# Fitting a nanobody to ribosomal protein uS17

A phenylalanine, the second of two in a row, stands on a beta strand of uS17, a protein of the bacterial small ribosomal subunit. Its aromatic ring is conspicuous in a site made largely of valines, threonines, glycines and lysines.

The target sequence is: MAEEASNSTRNKRKDLTGVVTSRSGDKSVKVTFFYKIAHPAYRKEVKRKTVVHVHDEKNECGVGDKVEIMETRPLSKLKRWRIVRILEKAPTVGV

The binder is a nanobody (VHH), which starts as: QVKLQQSGGGLVQPGGSLRLSCAASESSLDIFLMGWYRQAPGNQRELVATITDDGDTNYADSVKGRFTISRDNAKNTVYLQMNNLEPGDTAVYYCNLVVYDEYEGFVHYWGQGTQVTVSS

This is the structural model for those sequences.
């Protein structure tokens, strides 16, 4: 089911998708996402990744989970993101 | 498609050691995260250990200090060294790879499973 953003067209949508790569403490996880940057001088795309510190209020995220995160007010020195939803749980029973 | 080839496992007495391995047969995709999970009969599958392409590791509390995950980037192979095995470690062990795909994003691939049995 495709996500619709019709009611969120206020030019302030900072939703990102990534994978939880570690738990860094109580209610804290690291999430990694990839993006591409074009290098005009070399005429090829260069893949980049960014790790962000994300607040997991419910302690429900596990390593490997595909998650949606959004930018939020600073919750600590490093945490400026929070979990919006878990899009896909890492390994479950059944294929 | 990425295909995984698990090896290792078997029967061992308590206190013994085993080494599991899992190799991707094709490495044209970016394999970002590799890991090991296990499932005992009647239980949910649980995380054992993971390792990123940068070498960051994560371990379940129940195996920390006894198990070591490593990867050989040249062979796209992940290993799990299991020491001081206990009967509670008896389970089917599955390897997992998380591959970044530019169209699908993060995609999980699973091995077929390898039985580890620690008999008292």
């Amino acid at each position: 089911m495709a996500e619709e953003a019709s009611n969120s067209t206020r030019n302030k949508r900072k939703d990102l998708t990534g994978v939880v790569t570690s738990r860094s403490g109580d209610k804290s996880v690291k999430v990694t996402f990839f993006y591409k940057i074009a290098h005009p001088a070399y005429r090829k795309e260069v893949k980049r990744k960014t790790v962000v510190h994300v607040h997991d209020e419910k302690n429900e995220c596990g390593v490997g989970d595909k998650v949606e995160i959004m930018e939020t007010r600073p919750l600590s020195k490093l945490k400026r993101w929070r979990i919006v939803r878990i899009l896909e749980k890492a390994p479950t029973v059944g294929v | 498609q990425v295909k995984l080839q698990q090896s290792g496992g078997g029967l061992v007495q308590p206190g013994g050691s085993l080494r599991l391995s899992c190799a991707a047969s094709e490495s044209s995709l970016d394999i970002f995260l590799m890991g090991w999970y296990r499932q005992a009969p009647g239980n949910q599958r649980e995380l054992v250990a993971t390792i990123t392409d940068d070498g960051d590791t994560n371990y379940a509390d129940s195996v920390k200090g006894r198990f070591t995950i490593s990867r050989d980037n040249a062979k796209n192979t992940v290993y799990l060294q299991m020491n001081n095995l206990e009967p509670g470690d008896t389970a089917v062990y599955y390897c997992n790879l998380v591959v970044y795909d530019e169209y699908e994003g993060f995609v999980h691939y699973w091995g077929q499973g390898t039985q580890v049995t620690v008999s008292s």

Residues are numbered sequentially along each chain, not by an antibody convention, and CDR1, CDR2 and CDR3 are the nanobody's variable loops. All structures and binding outcomes here come from computation, not measurement. Each variant is made from the best design so far and compared with it. At the outset this is the starting design, which has no reliable placement on the target and therefore no assignable contacts.

## 1. Position 29

The first variant has serine in place of Leu29 in CDR1, trading a hydrophobic side chain for a small polar one. Predicted binding is essentially unchanged, and the starting design stays. The variant cannot be placed reliably either, so no contact explains the result.

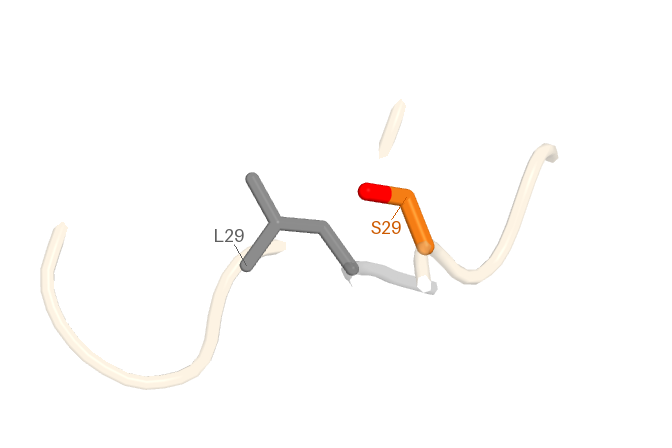
Serine (orange) in place of Leu29 (gray), with target residues, blue in other close-ups, too distant to be drawn. In every panel, a dashed line is a polar contact in that particular model; the discussion ignores those that don't recur across predictions.

## 2. Positions 30, 32 and 100

This variant combines isoleucine in place of Asp30 and asparagine in place of Phe32, both in CDR1, with tryptophan in place of Tyr100 in CDR3. It is about level by the score and is not kept. Removing a charge and a ring from one loop while enlarging a ring in the other leaves the binding geometry unresolved.

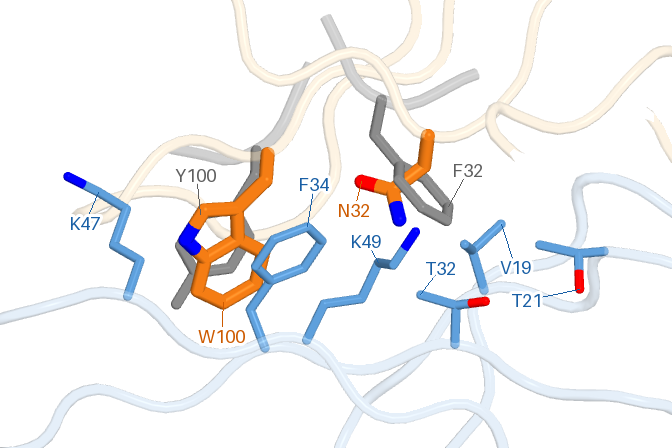
Asparagine in place of Phe32 and tryptophan in place of Tyr100, with target Val19, Thr21, Thr32, Phe34, Lys47 and Lys49.

## 3. Positions 32, 100 and 106

Three aromatic residues change together, with glycine in place of Phe32 in CDR1, and serine in place of Tyr100 and asparagine in place of Phe106 in CDR3. The variant is predicted to bind more weakly and is set aside. It has no dependable placement. The loss of so much surface that could be buried is a plausible cause, but no single substitution can be blamed.

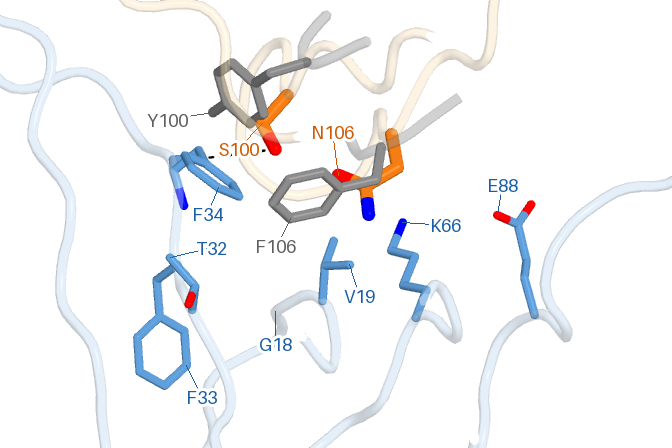
Asparagine in place of Phe106 and serine in place of Tyr100, with target residues including Gly18, Val19, Phe34 and Lys66.

## 4. Positions 30 and 102

Tyrosine in place of Asp30 and glutamine in place of Glu102 remove a negative charge each from CDR1 and CDR3. Predicted binding hardly moves, and the starting design remains the best so far. How the variant sits on the target is still uncertain.

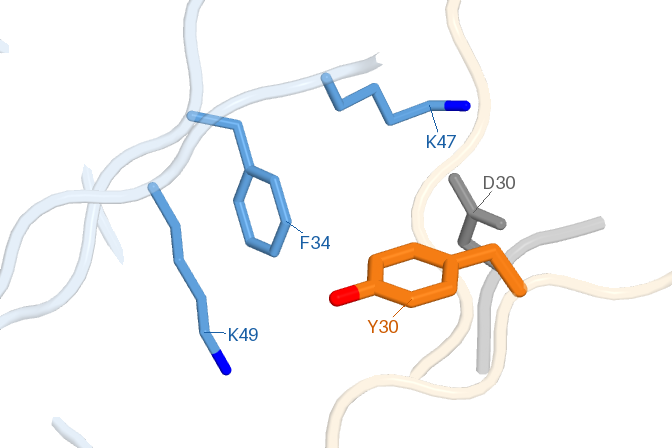
Tyrosine in place of Asp30, with target Phe34, Lys47 and Lys49.

## 5. Positions 32 and 100

Here the binder has tyrosine in place of Phe32 and arginine in place of Tyr100, adding a hydroxyl to CDR1 and a positive charge to CDR3. The pair is predicted to weaken binding and is dropped. Arginine might suit a lysine-rich site poorly, but without a trustworthy structure this is conjecture.

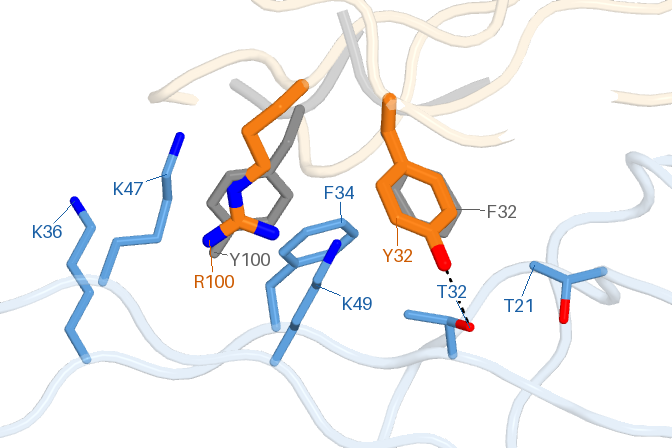
Tyrosine in place of Phe32 and arginine in place of Tyr100, with target residues including Phe34, Lys36, Lys47 and Lys49.

## 6. Position 102

Aspartate in place of Glu102 shortens a CDR3 side chain by one methylene group while preserving its charge. By the score, the variant is comparable to the starting design, which stays. The shorter acid alone does not give the binder a definite position.

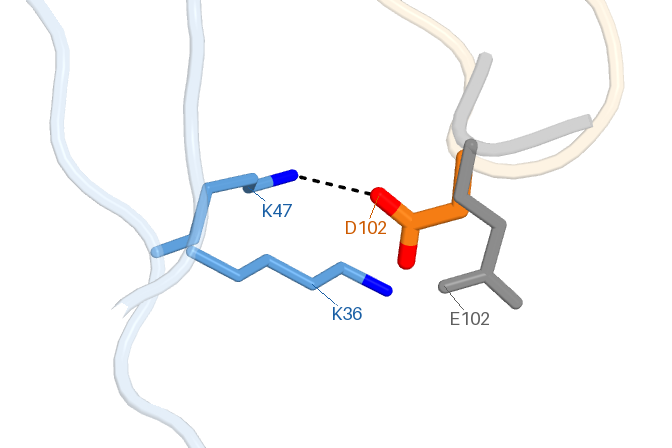
Aspartate in place of Glu102, with target Lys36 and Lys47.

## 7. Position 100

Aspartate in place of Tyr100 exchanges a CDR3 ring for a short acidic group. The substitution has little effect on predicted binding and is not carried forward. Because neither design docks convincingly, this says little about what the ring could do in a formed interface.

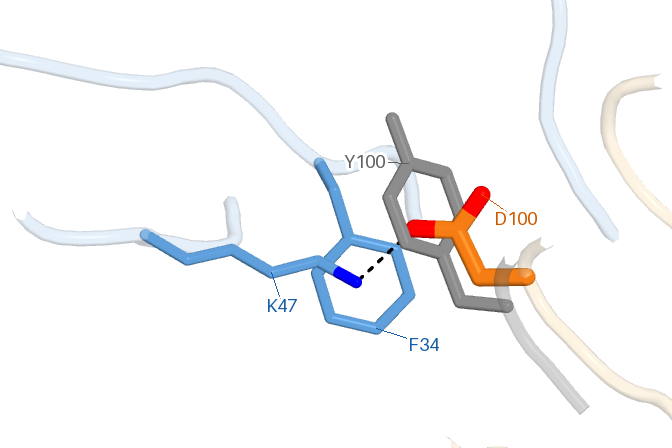
Aspartate in place of Tyr100, with target Phe34 and Lys47.

## 8. Position 32

Glutamine in place of Phe32 exchanges a CDR1 ring, whose partners are unknown, for a flexible amide. The variant is predicted to bind more tightly and becomes the best design so far.

The complex now has a credible geometry, in which binder Gln32 rests against target Phe34 and forms a hydrogen bond with target Lys49. Glutamine offers both methylene groups for packing and a polar tip, a combination that may help settle the loop in this particular sequence.

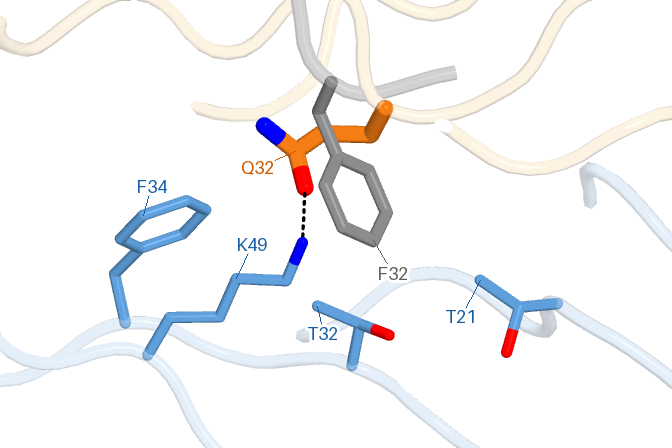
Glutamine in place of Phe32, with target Thr21, Thr32, Phe34 and Lys49.

## 9. Positions 30 and 33

With Gln32 retained, CDR1 receives tyrosine in place of Asp30 and tyrosine in place of Leu33. Before the change, Asp30 forms a salt bridge with target Lys47, and Leu33 lies against target Val63.

This variant is far inferior by the score and is discarded. Its placement is once again uncertain. Tyrosine cannot supply the salt bridge, and a ring may be too bulky for the leucine's space, but the two possible costs cannot be separated.

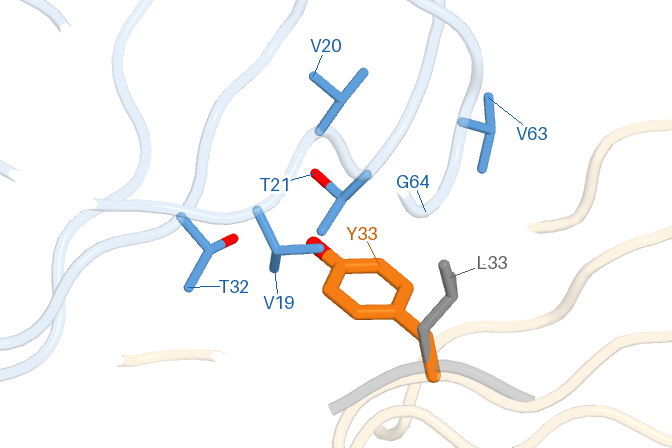
Tyrosine in place of Leu33, overlaid on the earlier design's pose, with target residues including Val19, Thr21 and Val63.

## 10. Positions 102 and 108

CDR3 now takes aspartate in place of Glu102 and tyrosine in place of His108. In the best design so far, Glu102 makes a salt bridge with target Lys36, while His108 touches target Gly64 and hydrogen-bonds to its backbone. The substitutions are predicted to strengthen binding greatly, and both are kept.

Asp102 pairs with target Lys47 instead. Tyr108 hydrogen-bonds to the backbone of target Gly64 and Lys66, and its ring meets target Ala90 and Val93. Elsewhere, binder Tyr37 gains contact with target Pro91, binder Asn58 reaches target Val63, and binder Trp110 hydrogen-bonds to the backbone of target Val93. In exchange, binder Arg45 loses its hydrogen bonds to the backbone of target Ala90 and Pro91, and binder Tyr94 leaves target Val93.

Tyrosine plausibly suits this spot because it serves both polar backbone and nonpolar side chains. It cannot take sole credit, since aspartate at 102 is tested alone only in the starting design.

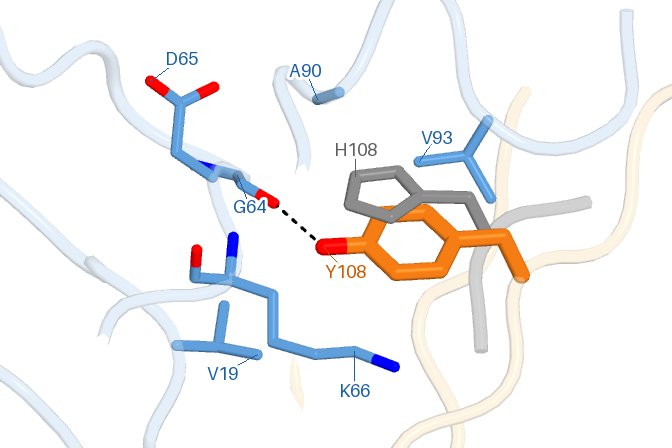
Tyrosine in place of His108, with target residues including Gly64, Lys66, Ala90 and Val93.

## 11. Positions 34 and 106

The next variant has glutamine in place of Met34 in CDR1 and tyrosine in place of Phe106 in CDR3. Met34 has no persistent partner on the target. Phe106 covers target Gly18, Val19 and Phe34, and its backbone hydrogen-bonds to target Lys66.

The variant is predicted to bind much more weakly, so neither substitution is adopted. Gln34 also lacks a lasting contact. Tyr106 keeps the ring's partners, adds target Thr17, and hydrogen-bonds to the backbone of target Thr32 instead of to Lys66. Binder Val98 loses touch with target Val19. These modest shifts do not explain so large a decline.

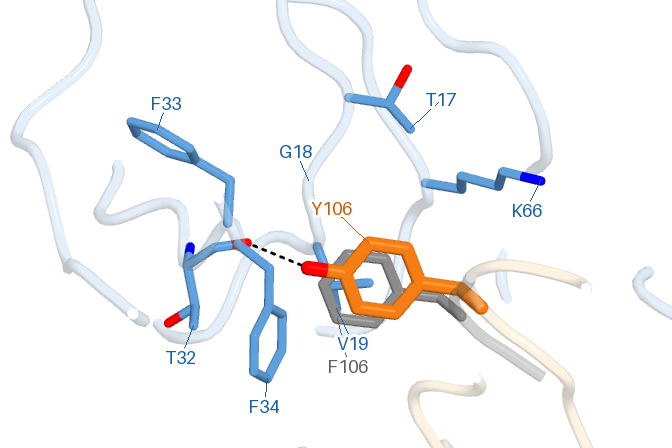
Tyrosine in place of Phe106, with target residues including Thr17, Gly18, Val19, Thr32 and Phe34.

## 12. Positions 31, 32 and 106

This variant carries proline in place of Ile31, phenylalanine in place of Gln32 and tyrosine in place of Phe106. Ile31 makes no regular contact, Gln32 engages target Phe34 and Lys49, and Phe106 lies over target Gly18, Val19 and Phe34. The combination is superior by the score, and all three substitutions go forward.

Pro31 has no consistent partner, but the restored Phe32 spreads across target Val19, Thr21, Thr32 and Phe34. Tyr106 contacts target Thr17, Gly18, Val19 and Phe34, now hydrogen-bonding to the backbone of Thr17 and Phe34. Binder Leu33 gains target Thr21, and binder Asp56 hydrogen-bonds to target Ser22. The binder gives up the Asp30 salt bridge, the Val98 contact and the bond from Tyr108 to target Lys66.

Phe32 also occurs in the starting design and Tyr106 in variant 11, so their value appears to depend on context. Proline may restrict CDR1 to a shape that presents the neighboring ring well, although no variant isolates it.

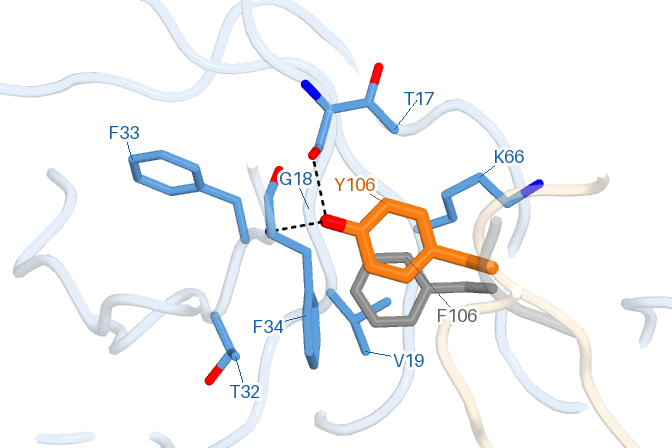
Tyrosine in place of Phe106, with target residues including Thr17, Gly18, Val19, Phe34 and Lys66.

## 13. Positions 53, 106 and 108

Glutamate in place of Asp53 in CDR2 accompanies arginine in place of Tyr106 and arginine in place of Tyr108. Asp53 forms a salt bridge with target Lys49. Tyr106 holds target Thr17 through Val19 and Phe34, and Tyr108 holds target Gly64 and Val93.

The changes are predicted to weaken binding sharply and are rejected. No reliable complex remains. Flexible, positive arginines probably replace the rings poorly and may be repelled by target lysines, while the longer acid could also disturb the salt bridge.

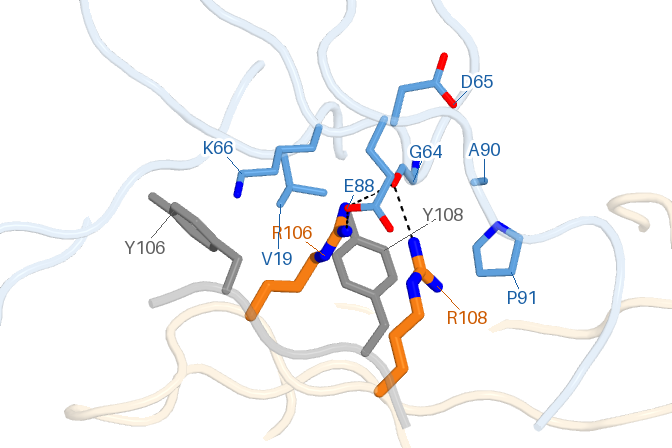
Arginine in place of both Tyr106 and Tyr108, with target residues including Val19, Gly64, Lys66 and Ala90.

## 14. Positions 34 and 99

Glutamine in place of Met34 is now paired with alanine in place of Val99 in CDR3. Neither original residue engages the target consistently. The variant is about equal by the score and is not kept.

The new residues find no stable partners, although binder Arg45 picks up target Val95. Since Gln34 is tolerated here, the decline in variant 11 probably reflects that particular combination of residues.

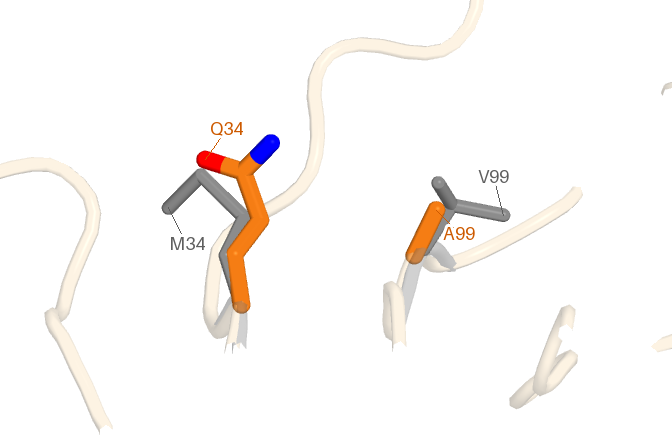
Glutamine in place of Met34 and alanine in place of Val99, with no target residue near enough to draw.

## 15. Positions 28 and 57

Aspartate in place of Ser28 in CDR1 and isoleucine in place of Thr57 in CDR2 alter two residues without sustained target contacts. Predicted binding stays much the same, and the best design so far stands. Neither replacement takes hold of the target, which probably explains the indifference.

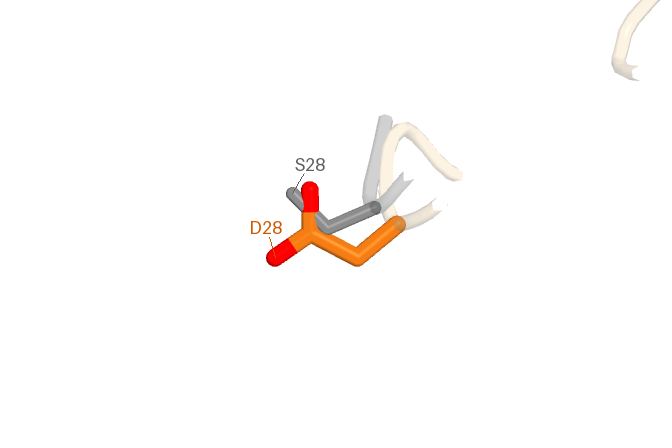
Aspartate in place of Ser28, with no target residue within drawing range.

## 16. Positions 28, 99 and 104

This variant joins aspartate in place of Ser28 and alanine in place of Val99 with tyrosine in place of Glu104 in CDR3. None of the old residues keeps a contact with the target. The variant is predicted to bind about as tightly as its parent and is not adopted. Its new residues also remain unpartnered, suggesting that an extra ring offers little without a surface to lie against.

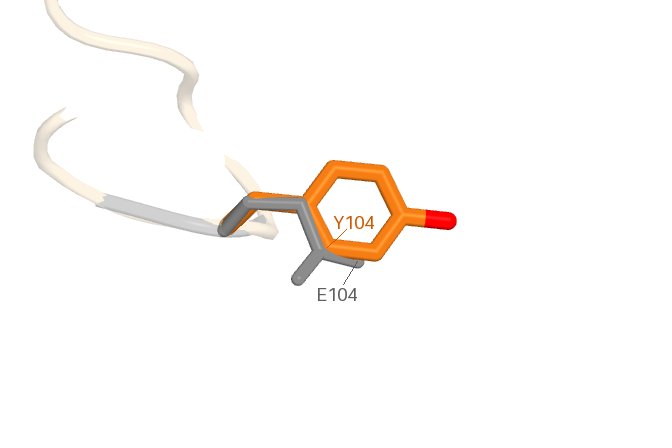
Tyrosine in place of Glu104, with no target residue close enough to appear.

## What the predictions favor

The best design overall is variant 12, which is predicted to bind far more tightly than the start and has a confidently modelled interface.

Its sequence is: QVKLQQSGGGLVQPGGSLRLSCAASESSLDPFLMGWYRQAPGNQRELVATITDDGDTNYADSVKGRFTISRDNAKNTVYLQMNNLEPGDTAVYYCNLVVYDDYEGYVYYWGQGTQVTVSS

It differs from the start by proline in place of Ile31, aspartate in place of Glu102, tyrosine in place of Phe106 and tyrosine in place of His108.

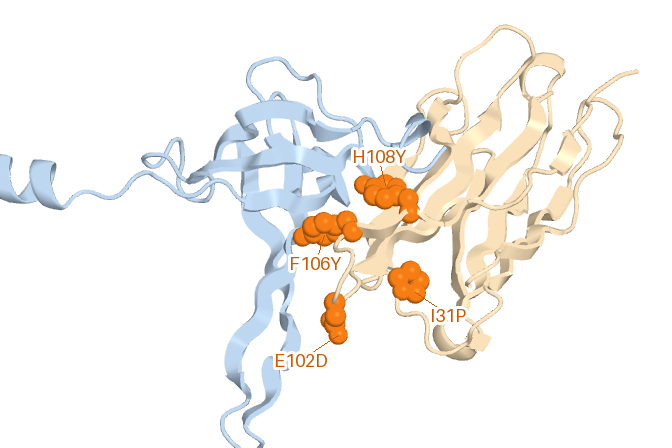
The whole final complex, with the target pale blue, the binder pale orange and side chains that differ from the start as orange spheres.

The predictions favor aromatic rings around target Phe34, supplied by binder Phe32, Tyr100 and Tyr106, the last also bonding to the target's backbone. Binder Tyr108 links target Gly64 and Val93, while framework residues Tyr37, Arg45 and Trp110 gather around target Pro91. Smaller side chains, binder Leu33, Thr50 and Asn58, surround target Val63.

Polar contacts complete the fit. Binder Asp53 pairs with target Lys49, and binder Asp56 bonds to target Ser22. Binder Tyr100 and Asp102 reach target Lys47 and Lys36, respectively, through backbone hydrogen bonds, so a need for charge at 102 is unproven.

The tested changes at binder positions 28, 57, 99 and 104 offer little. The predictions disfavor combinations that strip the central rings, put arginine at 100, 106 or 108, or place tyrosines at 30 and 33. Above all, they favor keeping the aromatic contacts intact and judging each substitution in the sequence that will carry it.